The binder, an antibody Fv, covered a mostly helical patch on 50S ribosomal protein L7ae from unclassified Eubacteriales, where tyrosines lay among charged and polar side chains. All structures and outcomes here came from computational prediction and may not reflect real binding.

Target sequence: MLENKIYSMLSLCQRAGKLCSGSFTCEKAIKNGKCKVLIIAEDVTGNTKPDFENMCKYYKVPMYTFSSKEKLGKYIGKSERAVVGIMDNNFATKIEGMLKQV

Starting binder: VH: EVQLVQSGAEVKKPGESLRISCKGSGYTLTNQIIEWVRQMPGKGLEWMGDISLQRSETNYSPSFQGHVTISADKSISTAYLQWSSLKASDTAMYYCARGSKPTEVSLAYWGQGTLVTVSS VL: DIVMTQTPLSLPVTPGEPASISCKSSQSLYFSLKGSDYLTWYLQKPGQSPQLLIYWASKRASGVPDRFSGSGSGTDFTLKISRVEAEDVGVYYCQNGYKIPFTFGQGTKLEIK

Here is the predicted structure of the unmutated complex.
């Protein structure tokens, strides 16, 4: 129920042009200060998760583990995505509020 | 040209409060992170923590968490390091530093240092 | 926390001779998105603030002579000076830039003997 609201908000955020996805794009958004919240899939393996954890901590970007690569991609109209980033404060506030309840 | 200018040396007694400053200047000011580094007399460098000037969000080394306060005033591009009650063991040189740009973690620019002496 | 271990701690060198400093980290500093390691070297000359020498394990900072080189990956890193000059005297520090706290090595004091 709450998860469906999060997916709906991610879809809307993507349609509004306020979402970035994919490892390289999200890295740039974090380092440039454009990423307000980062979401990483639960099924990410290898160095991707520690790399983003360390980067988000340094650049002070809240990071949440949520969903799967398949579902994150699906609900934003893309192939599998390990990470998505919220680039708008209003979307970030709402989505982060919901992520804290999961 | 990027510069970090720190406040002057301080001589204090145990139990006193203190706030020292690090003022940044130069053309690159957006989303800058300021780091604080301690060097005790005759010892090496210790990372204390950092602050994002834009968001005033901080990280602390576990060794300094609860012992110092890092803060900022972004309107004047200034970061602060503060003690509520100084100890003799706080006697050290304190540096502020930053990267060449917000995306670079290596510390290209260093302040001149602020010597803090705490003795009874 | 990542522990950074430098060897040697004291390095007396004859002018004109090479010098080599080892830095080992307790965890990998490799950043896979960049394909490089978050390892930085600094020099602190007597009475001065630290200055950046090498970043990303092997890139020389602006103004650093090419007699300085950095190498290594993962957990093992080396700073080399091909021909030591009197101006190279000071304490050399490596630093972890991968994960906070951004810990430093203990320092290597390079002196002319």
């Amino acid at each position: 129920m709450l998860e469906n609201k999060i997916y709906s908000m991610l879809s809307l955020c993507q349609r509004a042009g306020k979402l970035c996805s994919g490892s390289f794009t999200c890295e740039k958004a974090i380092k440039n200060g454009k990423c307000k919240v980062l979401i990483i899939a639960e099924d990410v393996t290898g160095n991707t998760k520690p790399d983003f954890e360390n980067m988000c901590k340094y650049y002070k970007v809240p990071m949440y583990t949520f969903s799967s690569k398949e579902k994150l991609g699906k609900y934003i109209g893309k192939s599998e995505r390990a990470v998505v980033g919220i680039m708008d404060n209003n979307f970030a506030t709402k989505i982060e509020g919901m992520l804290k309840q999961v | 040209e990027v510069q970090l200018v720190q406040s002057g040396a301080e001589v204090k007694k145990p139990g006193e409060s203190l706030r020292i400053s690090c003022k940044g200047s130069g053309y690159t000011l957006t989303n800058q992170i300021i780091e604080w580094v301690r060097q005790m007399p005759g010892k090496g460098l210790e990372w204390m923590g950092d602050i994002s000037l834009q968001r005033s969000e901080t990280n602390y080394s576990p060794s300094f968490q609860g012992h110092v306060t890092i803060s900022a005033d972004k309107s004047i591009s200034t970061a602060y390091l503060q003690w509520s009650s100084l100890k003799a063991s706080d006697t050290a040189m304190y540096y502020c530093a930053r990267g060449s740009k917000p995306t670079e973690v290596s510390l290209a620019y260093w302040g001149q240092g602020t010597l803090v002496t705490v003795s009874s | 926390d990542i522990v950074m271990t430098q060897t040697p701690l004291s390095l007396p060198v004859t002018p004109g001779e090479p010098a080599s400093i080892s830095c080992k980290s307790s965890q990998s500093l490799y950043f896979s998105l960049k394909g490089s390691d978050y390892l930085t070297w600094y020099l602190q000359k007597p009475g001065q603030s630290p200055q950046l020498l090498i970043y990303w394990a092997s890139k020389r900072a602006s103004g650093v002579p090419d007699r300085f080189s950095g190498s290594g990956s993962g957990t093992d890193f080396t700073l080399k000076i091909s021909r030591v000059e009197a101006e190279d005297v000071g304490v050399y520090y490596c630093q972890n830039g991968y994960k906070i706290p951004f810990t430093f090595g203990q320092g290597t004091k390079l002196e002319i003997k």

Binder residues are marked HC (heavy chain) or LC (light chain) and numbered sequentially along each chain; unmarked residues belong to the target. The starting design served as the first lead.

In round 1, with phenylalanine in place of HC Asn31, aspartate in place of HC Glu57 and tyrosine in place of HC Thr58, binding was predicted to be poorer. HC Asn31 had grazed Asn32 and Gly33, while the other two lay against or near Lys60. The variant could not be placed reliably, leaving the cause unclear.

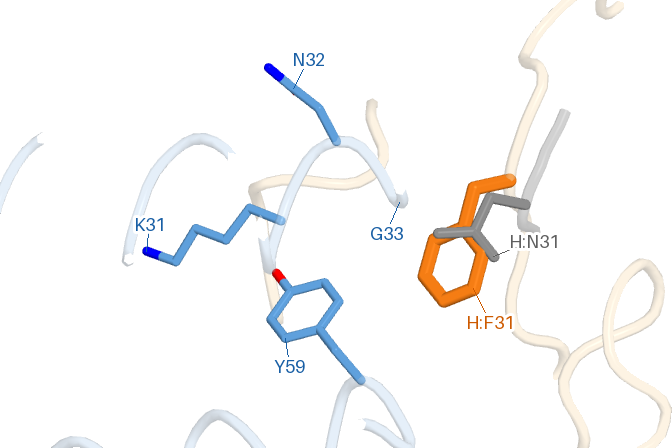
Phenylalanine in place of HC Asn31, with the old side chain gray, the new one orange, and target Lys31, Asn32, Gly33 and Tyr59 blue. Dashes in these pictures mark polar contacts in a single prediction; only those that persist from model to model count as bonds in the text.

Following round 2's asparagine in place of HC Ile33, serine in place of HC Asp50 and tyrosine in place of HC Arg55, the binder was expected to bind more weakly. No dependable pose emerged. The substitutions plausibly sacrificed the isoleucine's nonpolar packing on Tyr58 and Tyr59 and the arginine's hydrogen bond to the Tyr59 backbone.

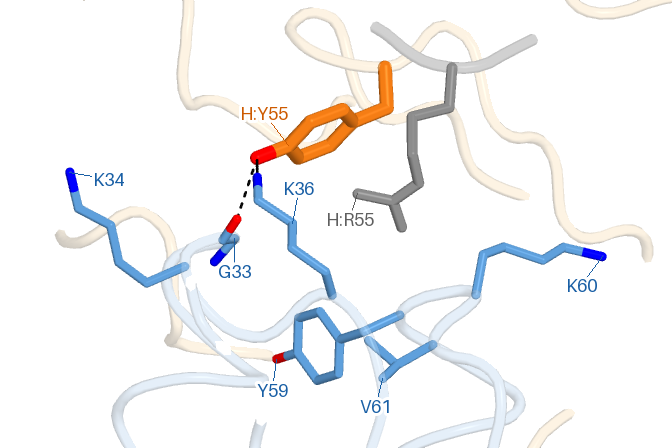
Tyrosine in place of HC Arg55, with Gly33, Tyr59 and Lys60.

Introducing valine in place of HC Thr103 and tryptophan in place of LC Phe102 in round 3 greatly decreased predicted affinity. The threonine had touched Lys31 and bonded through its backbone to Tyr59; the phenylalanine had rested on Tyr58. A lost hydroxyl or a larger ring might have mattered, but the pose was too uncertain to tell.

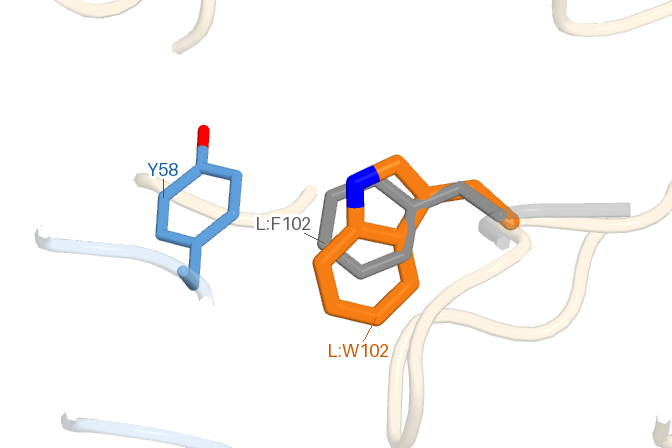
Tryptophan in place of LC Phe102, with Tyr58.

Round 4's variant, with lysine in place of HC Glu57 and proline in place of both HC Gly99 and HC Val105, performed far better in prediction and became the current lead. The lysine lay against Lys60, as the glutamate had. HC Pro99 brushed Tyr58, while HC Pro105 lost the valine's contact there. Elsewhere, HC Arg55 bonded to the Cys35 backbone and HC Asn59 met Lys57, though LC Tyr38 lost its bond to Lys31. The prolines may have stiffened HC CDR3 in a useful shape, but no substitution was isolated.

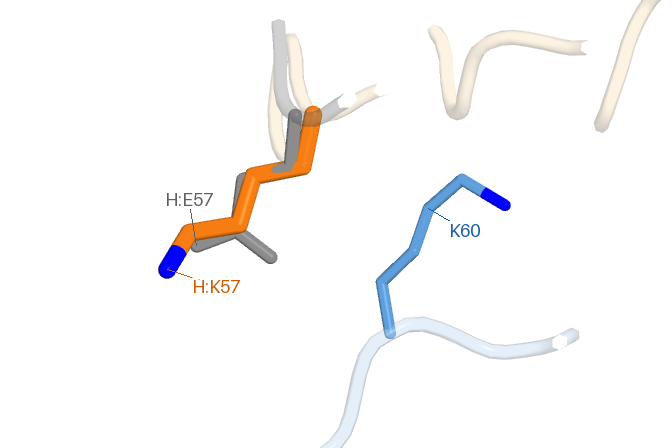
Lysine in place of HC Glu57, with Lys60.

With asparagine in place of HC Ser52 and leucine in place of HC Pro102 in round 5, binding was likely to be much poorer. The asparagine still touched Lys60, but the leucine lacked the proline's backbone hydrogen bond to Tyr59. The binder shifted, separating HC Ile33 from Tyr59 and HC Thr103 from Lys31.

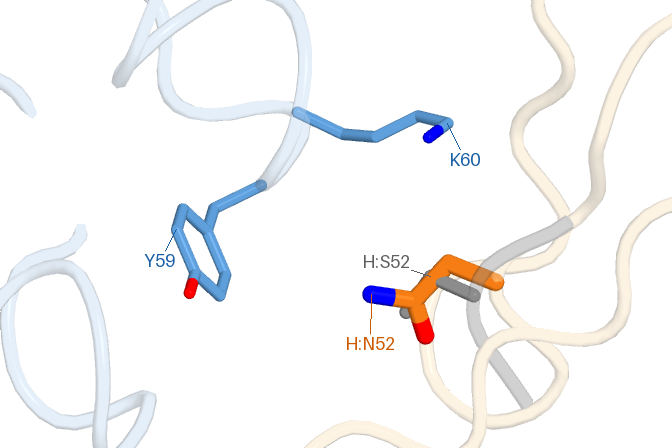
Asparagine in place of HC Ser52, with Tyr59 and Lys60.

Following tryptophan in place of HC Ser52 and glutamine in place of LC Tyr98, round 6's binder was predicted to bind far more weakly. The tyrosine had hydrogen-bonded to Asp51 and packed on Asn54. No pose was convincing; perhaps glutamine could not replace that ring, or tryptophan crowded Lys60.

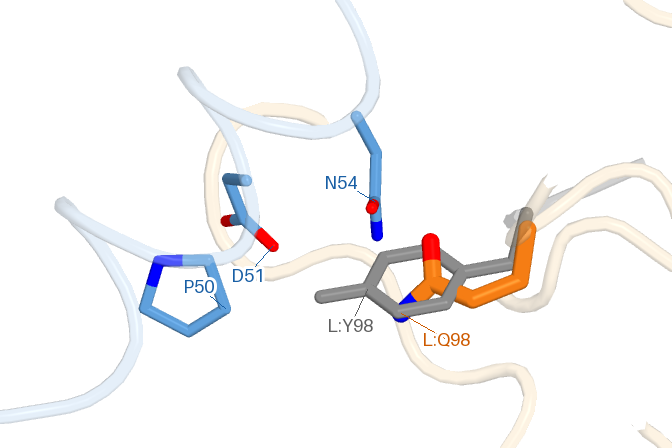
Glutamine in place of LC Tyr98, overlaid on the earlier pose, with Asp51 and Asn54.

Introducing valine in place of HC Ile33, proline in place of LC Tyr98 and arginine in place of LC Ile100 in round 7 sharply decreased computed affinity. Both isoleucines had packed on Tyr58, and the light-chain one also on Lys57, which could repel arginine. Proline lacked the tyrosine's hydroxyl. Without a reliable pose, these remained possibilities.

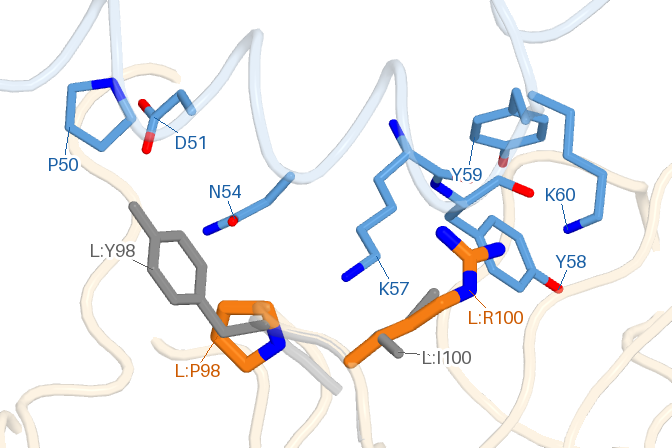
Arginine in place of LC Ile100 and proline in place of LC Tyr98, overlaid on the earlier pose, with Asp51, Asn54, Lys57 and Tyr58.

Round 8's variant, with glutamate in place of HC Asp50 and aspartate in place of HC Thr103, was modelled as far worse than the current lead. HC Asp50 had formed a salt bridge with Lys60, and the threonine had touched Lys31. Acids beside lysines looked reasonable, yet no clear pose resulted, suggesting that reach and fit mattered alongside charge.

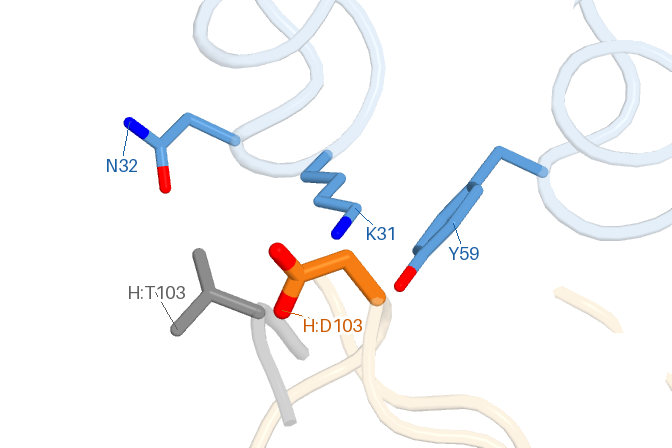
Aspartate in place of HC Thr103, overlaid on the earlier pose, with Lys31 and Tyr59.

In round 9, with serine in place of HC Thr30, alanine in place of HC Ile33 and serine in place of HC Pro102, binding was expected to be poorer. Neither serine made steady contact, and alanine only skimmed Lys60. HC Glu104 gained a bond to Tyr59 while HC Glu35 lost one to Tyr58. The isoleucine's missing cover over both tyrosines was a plausible cost.

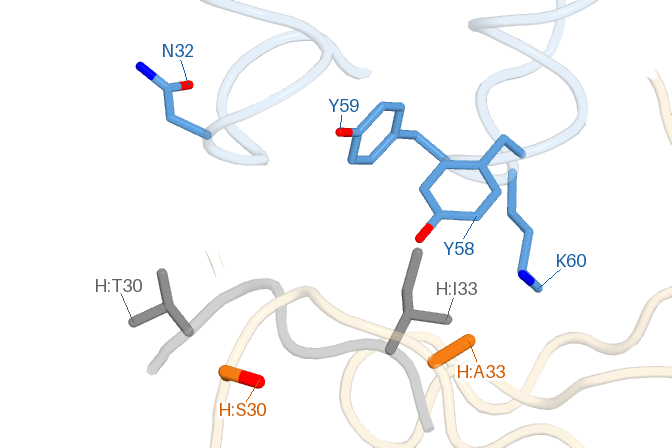
Alanine in place of HC Ile33 and serine in place of HC Thr30, with Asn32, Tyr58, Tyr59 and Lys60.

Following valine in place of HC Ile33 and alanine in place of HC Lys57 in round 10, predicted binding was far weaker. The pose was unresolved, but both substitutions removed carbon that had packed on the target, at the tyrosine pair and Lys60 respectively.

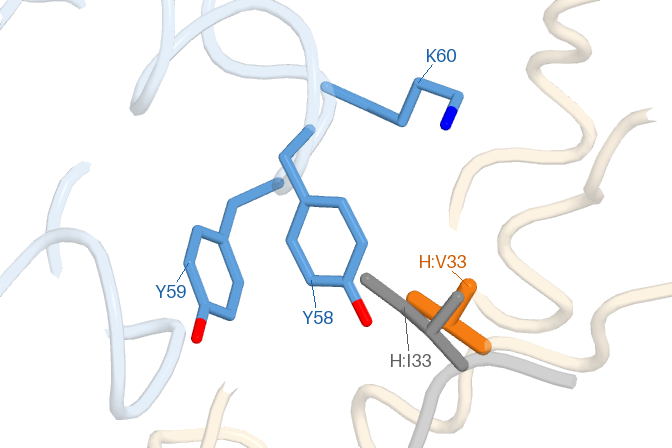
Valine in place of HC Ile33, with Tyr58, Tyr59 and Lys60.

Round 11 introduced glutamate in place of HC Lys57, arginine in place of HC Pro105 and alanine in place of HC Ser106, greatly decreasing predicted affinity. Glutamate still touched Lys60, alanine stayed clear, and arginine newly bonded to Asn54 and packed on Tyr58. However, HC Ile33 left Tyr59, LC Ser32 lost its backbone bond to Asp51, and LC Leu33 left Glu27. The new contacts apparently failed to compensate.

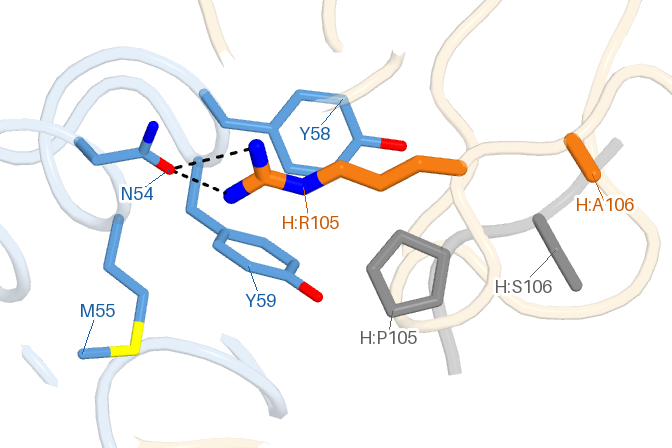
Arginine in place of HC Pro105 and alanine in place of HC Ser106, with Asn54 and Tyr58.

Round 12's variant, with leucine in place of HC Ile33, glutamate in place of LC Tyr30 and leucine in place of LC Phe31, performed far worse than the current lead in prediction. It had no trustworthy pose. The phenylalanine had packed on Asp51 and Met55, and the tyrosine had grazed Asp51. Reshaped packing or repulsion between acids could have contributed.

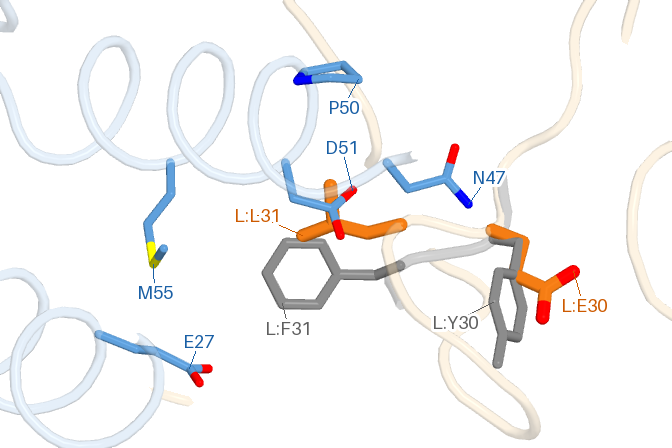
Leucine in place of LC Phe31 and glutamate in place of LC Tyr30, overlaid on the earlier pose, with Asn47, Asp51 and Met55.

With threonine in place of HC Pro102 and phenylalanine in place of LC Ala61 in round 13, binding was likely to be better, and this became the current lead. Neither new residue steadily touched the target, so any benefit was presumably indirect. The proline's bond to Tyr59 and that of HC Glu35 to Tyr58 disappeared, while HC Glu104 bonded to Tyr59 and LC Lys34 formed a salt bridge with Glu27.

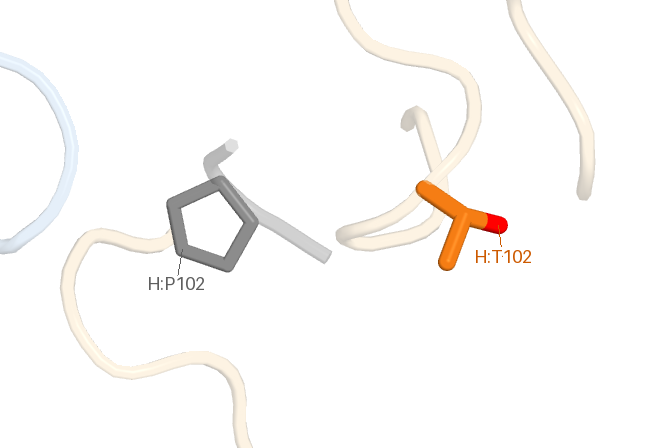
Threonine in place of HC Pro102, with the old binder overlaid on the new pose and no target residue close enough to draw.

Following round 14's threonine in place of HC Ser52, asparagine in place of LC Ser32 and lysine in place of LC Leu33, the binder was expected to bind more weakly. Threonine gained a hydrogen bond to Lys60, but asparagine kept only the backbone bond to Asp51. Lysine touched Ser23, giving up the leucine's hold on Asp51 and Phe52, and the Glu27 salt bridge broke. LC CDR1 seemed to fit less well.

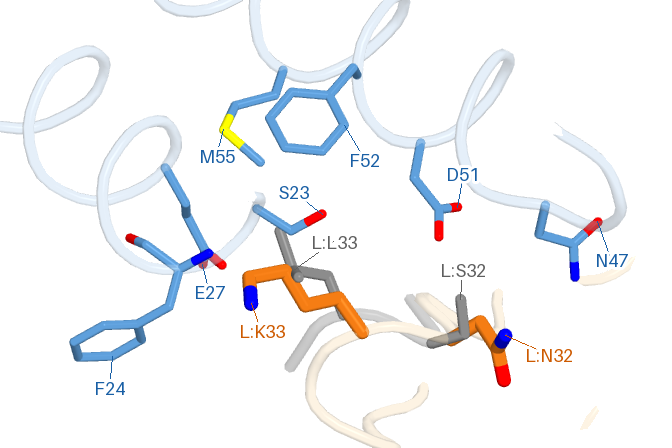
Lysine in place of LC Leu33 and asparagine in place of LC Ser32, with Ser23, Glu27, Asp51 and Phe52.

Introducing proline in place of HC Thr102 and isoleucine in place of LC Ser36 in round 15 left computed affinity about unchanged, and the lead stood. Isoleucine made no steady contact. The proline's bond to Tyr59 and that of HC Glu35 to Tyr58 returned as HC Glu104 let go, suggesting two comparable ways of holding the tyrosines.

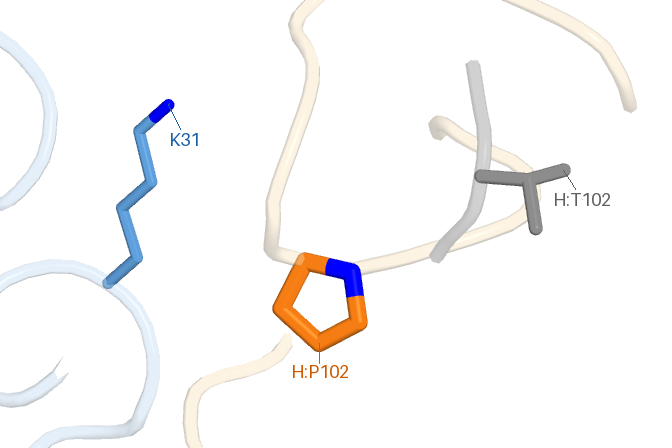
Proline in place of HC Thr102, with the old binder overlaid on the new pose, and Lys31.

Round 16's variant, with glycine in place of LC Phe31 and tryptophan in place of LC Phe102, was predicted to perform worse than the current lead. Tryptophan kept the packing on Tyr58, but glycine lost Met55 and scarcely reached Asp51. The Glu27 salt bridge also vanished, perhaps because the missing ring had supported LC CDR1.

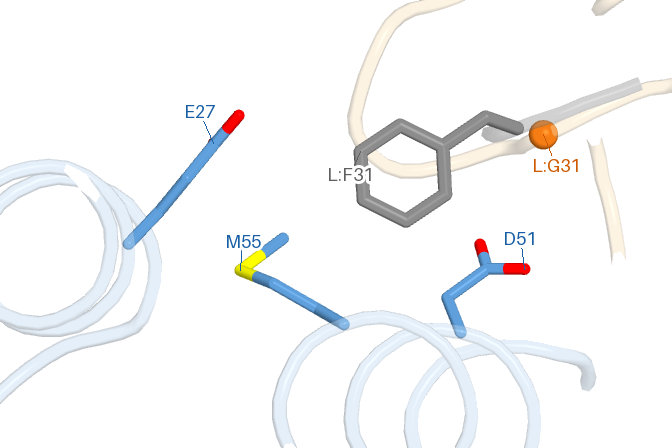
Glycine in place of LC Phe31, with Glu27, Asp51 and Met55.

In round 17, with leucine in place of HC Gln54, serine in place of HC Thr58 and isoleucine in place of LC Ser36, binding was expected to be better, making this the current lead. Leucine newly brushed Gly33, serine grazed Lys60 as before, and isoleucine remained clear. HC Asn59 gained packing on Lys60, and LC Ser32 on Asn47, hinting at a closer overall fit.

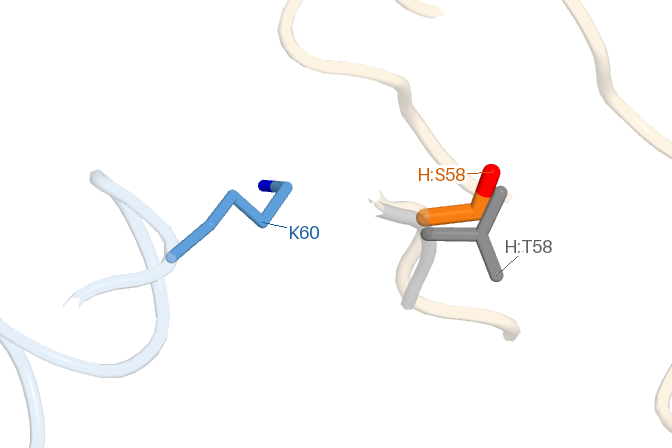
Serine in place of HC Thr58, with Lys60.

Following glycine in place of HC Asp50, methionine in place of HC Ser58 and arginine in place of LC Lys99 in round 18, predicted binding was far weaker. Methionine and arginine kept their predecessors' contacts with Lys60 and Asn54. Glycine erased the salt bridge to Lys60, the likeliest cost, and HC Asn59 slipped off Lys57.

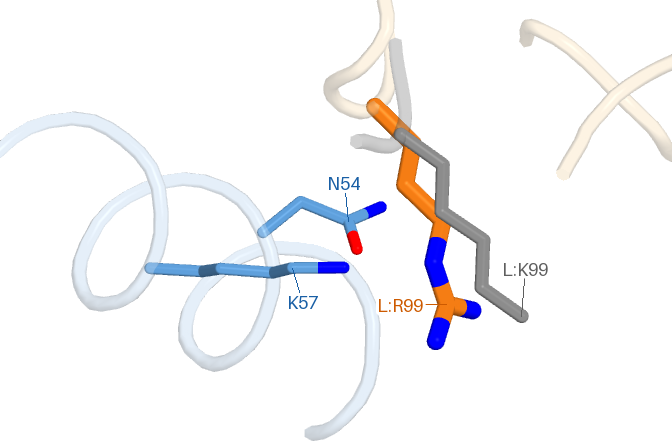
Arginine in place of LC Lys99, with Asn54 and Lys57.

The best design overall came from round 17, carried the substitutions of rounds 4, 13 and 17, and was predicted to bind far better than the start.

Final binder: VH: EVQLVQSGAEVKKPGESLRISCKGSGYTLTNQIIEWVRQMPGKGLEWMGDISLLRSKSNYSPSFQGHVTISADKSISTAYLQWSSLKASDTAMYYCARPSKTTEPSLAYWGQGTLVTVSS VL: DIVMTQTPLSLPVTPGEPASISCKSSQSLYFSLKGIDYLTWYLQKPGQSPQLLIYWASKRFSGVPDRFSGSGSGTDFTLKISRVEAEDVGVYYCQNGYKIPFTFGQGTKLEIK

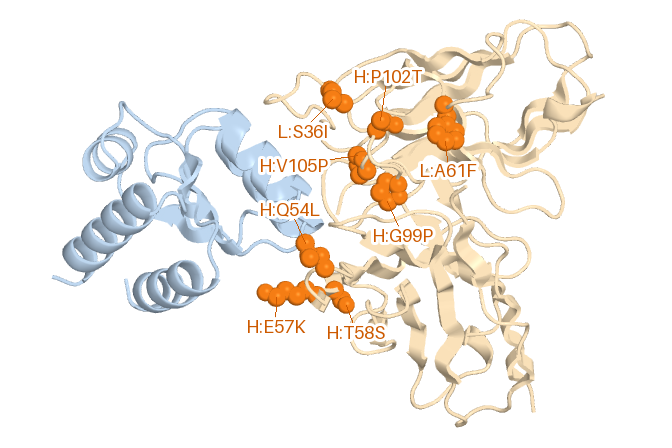
The final complex, with the target pale blue, the binder pale orange and side chains differing from the start as orange spheres.

Since substitutions always came in groups, the preferences at individual positions remained inferences. The predictions favored nonpolar cover for Tyr58 and Tyr59 from HC Ile33, LC Ile100 and LC Phe102, with prolines in HC CDR3 and a hydrogen bond to Tyr59, finally supplied by HC Glu104. Around Lys60, they favored a short acid at HC 50, a small serine at HC 52 and lysine at HC 57, with HC Arg55 bonding to the nearby target backbone.

On the light-chain side, they favored hydroxyls from LC Ser32 and LC Tyr98 for Asp51, an aromatic ring at LC 31 against Met55, leucine at LC 33 against Phe52, and LC Lys34 opposite Glu27. They argued against replacing HC Ile33 even with similar residues, removing or lengthening HC Asp50, stripping the rings from LC Phe31 or LC Tyr98, and buying a new hydrogen bond at the expense of established packing.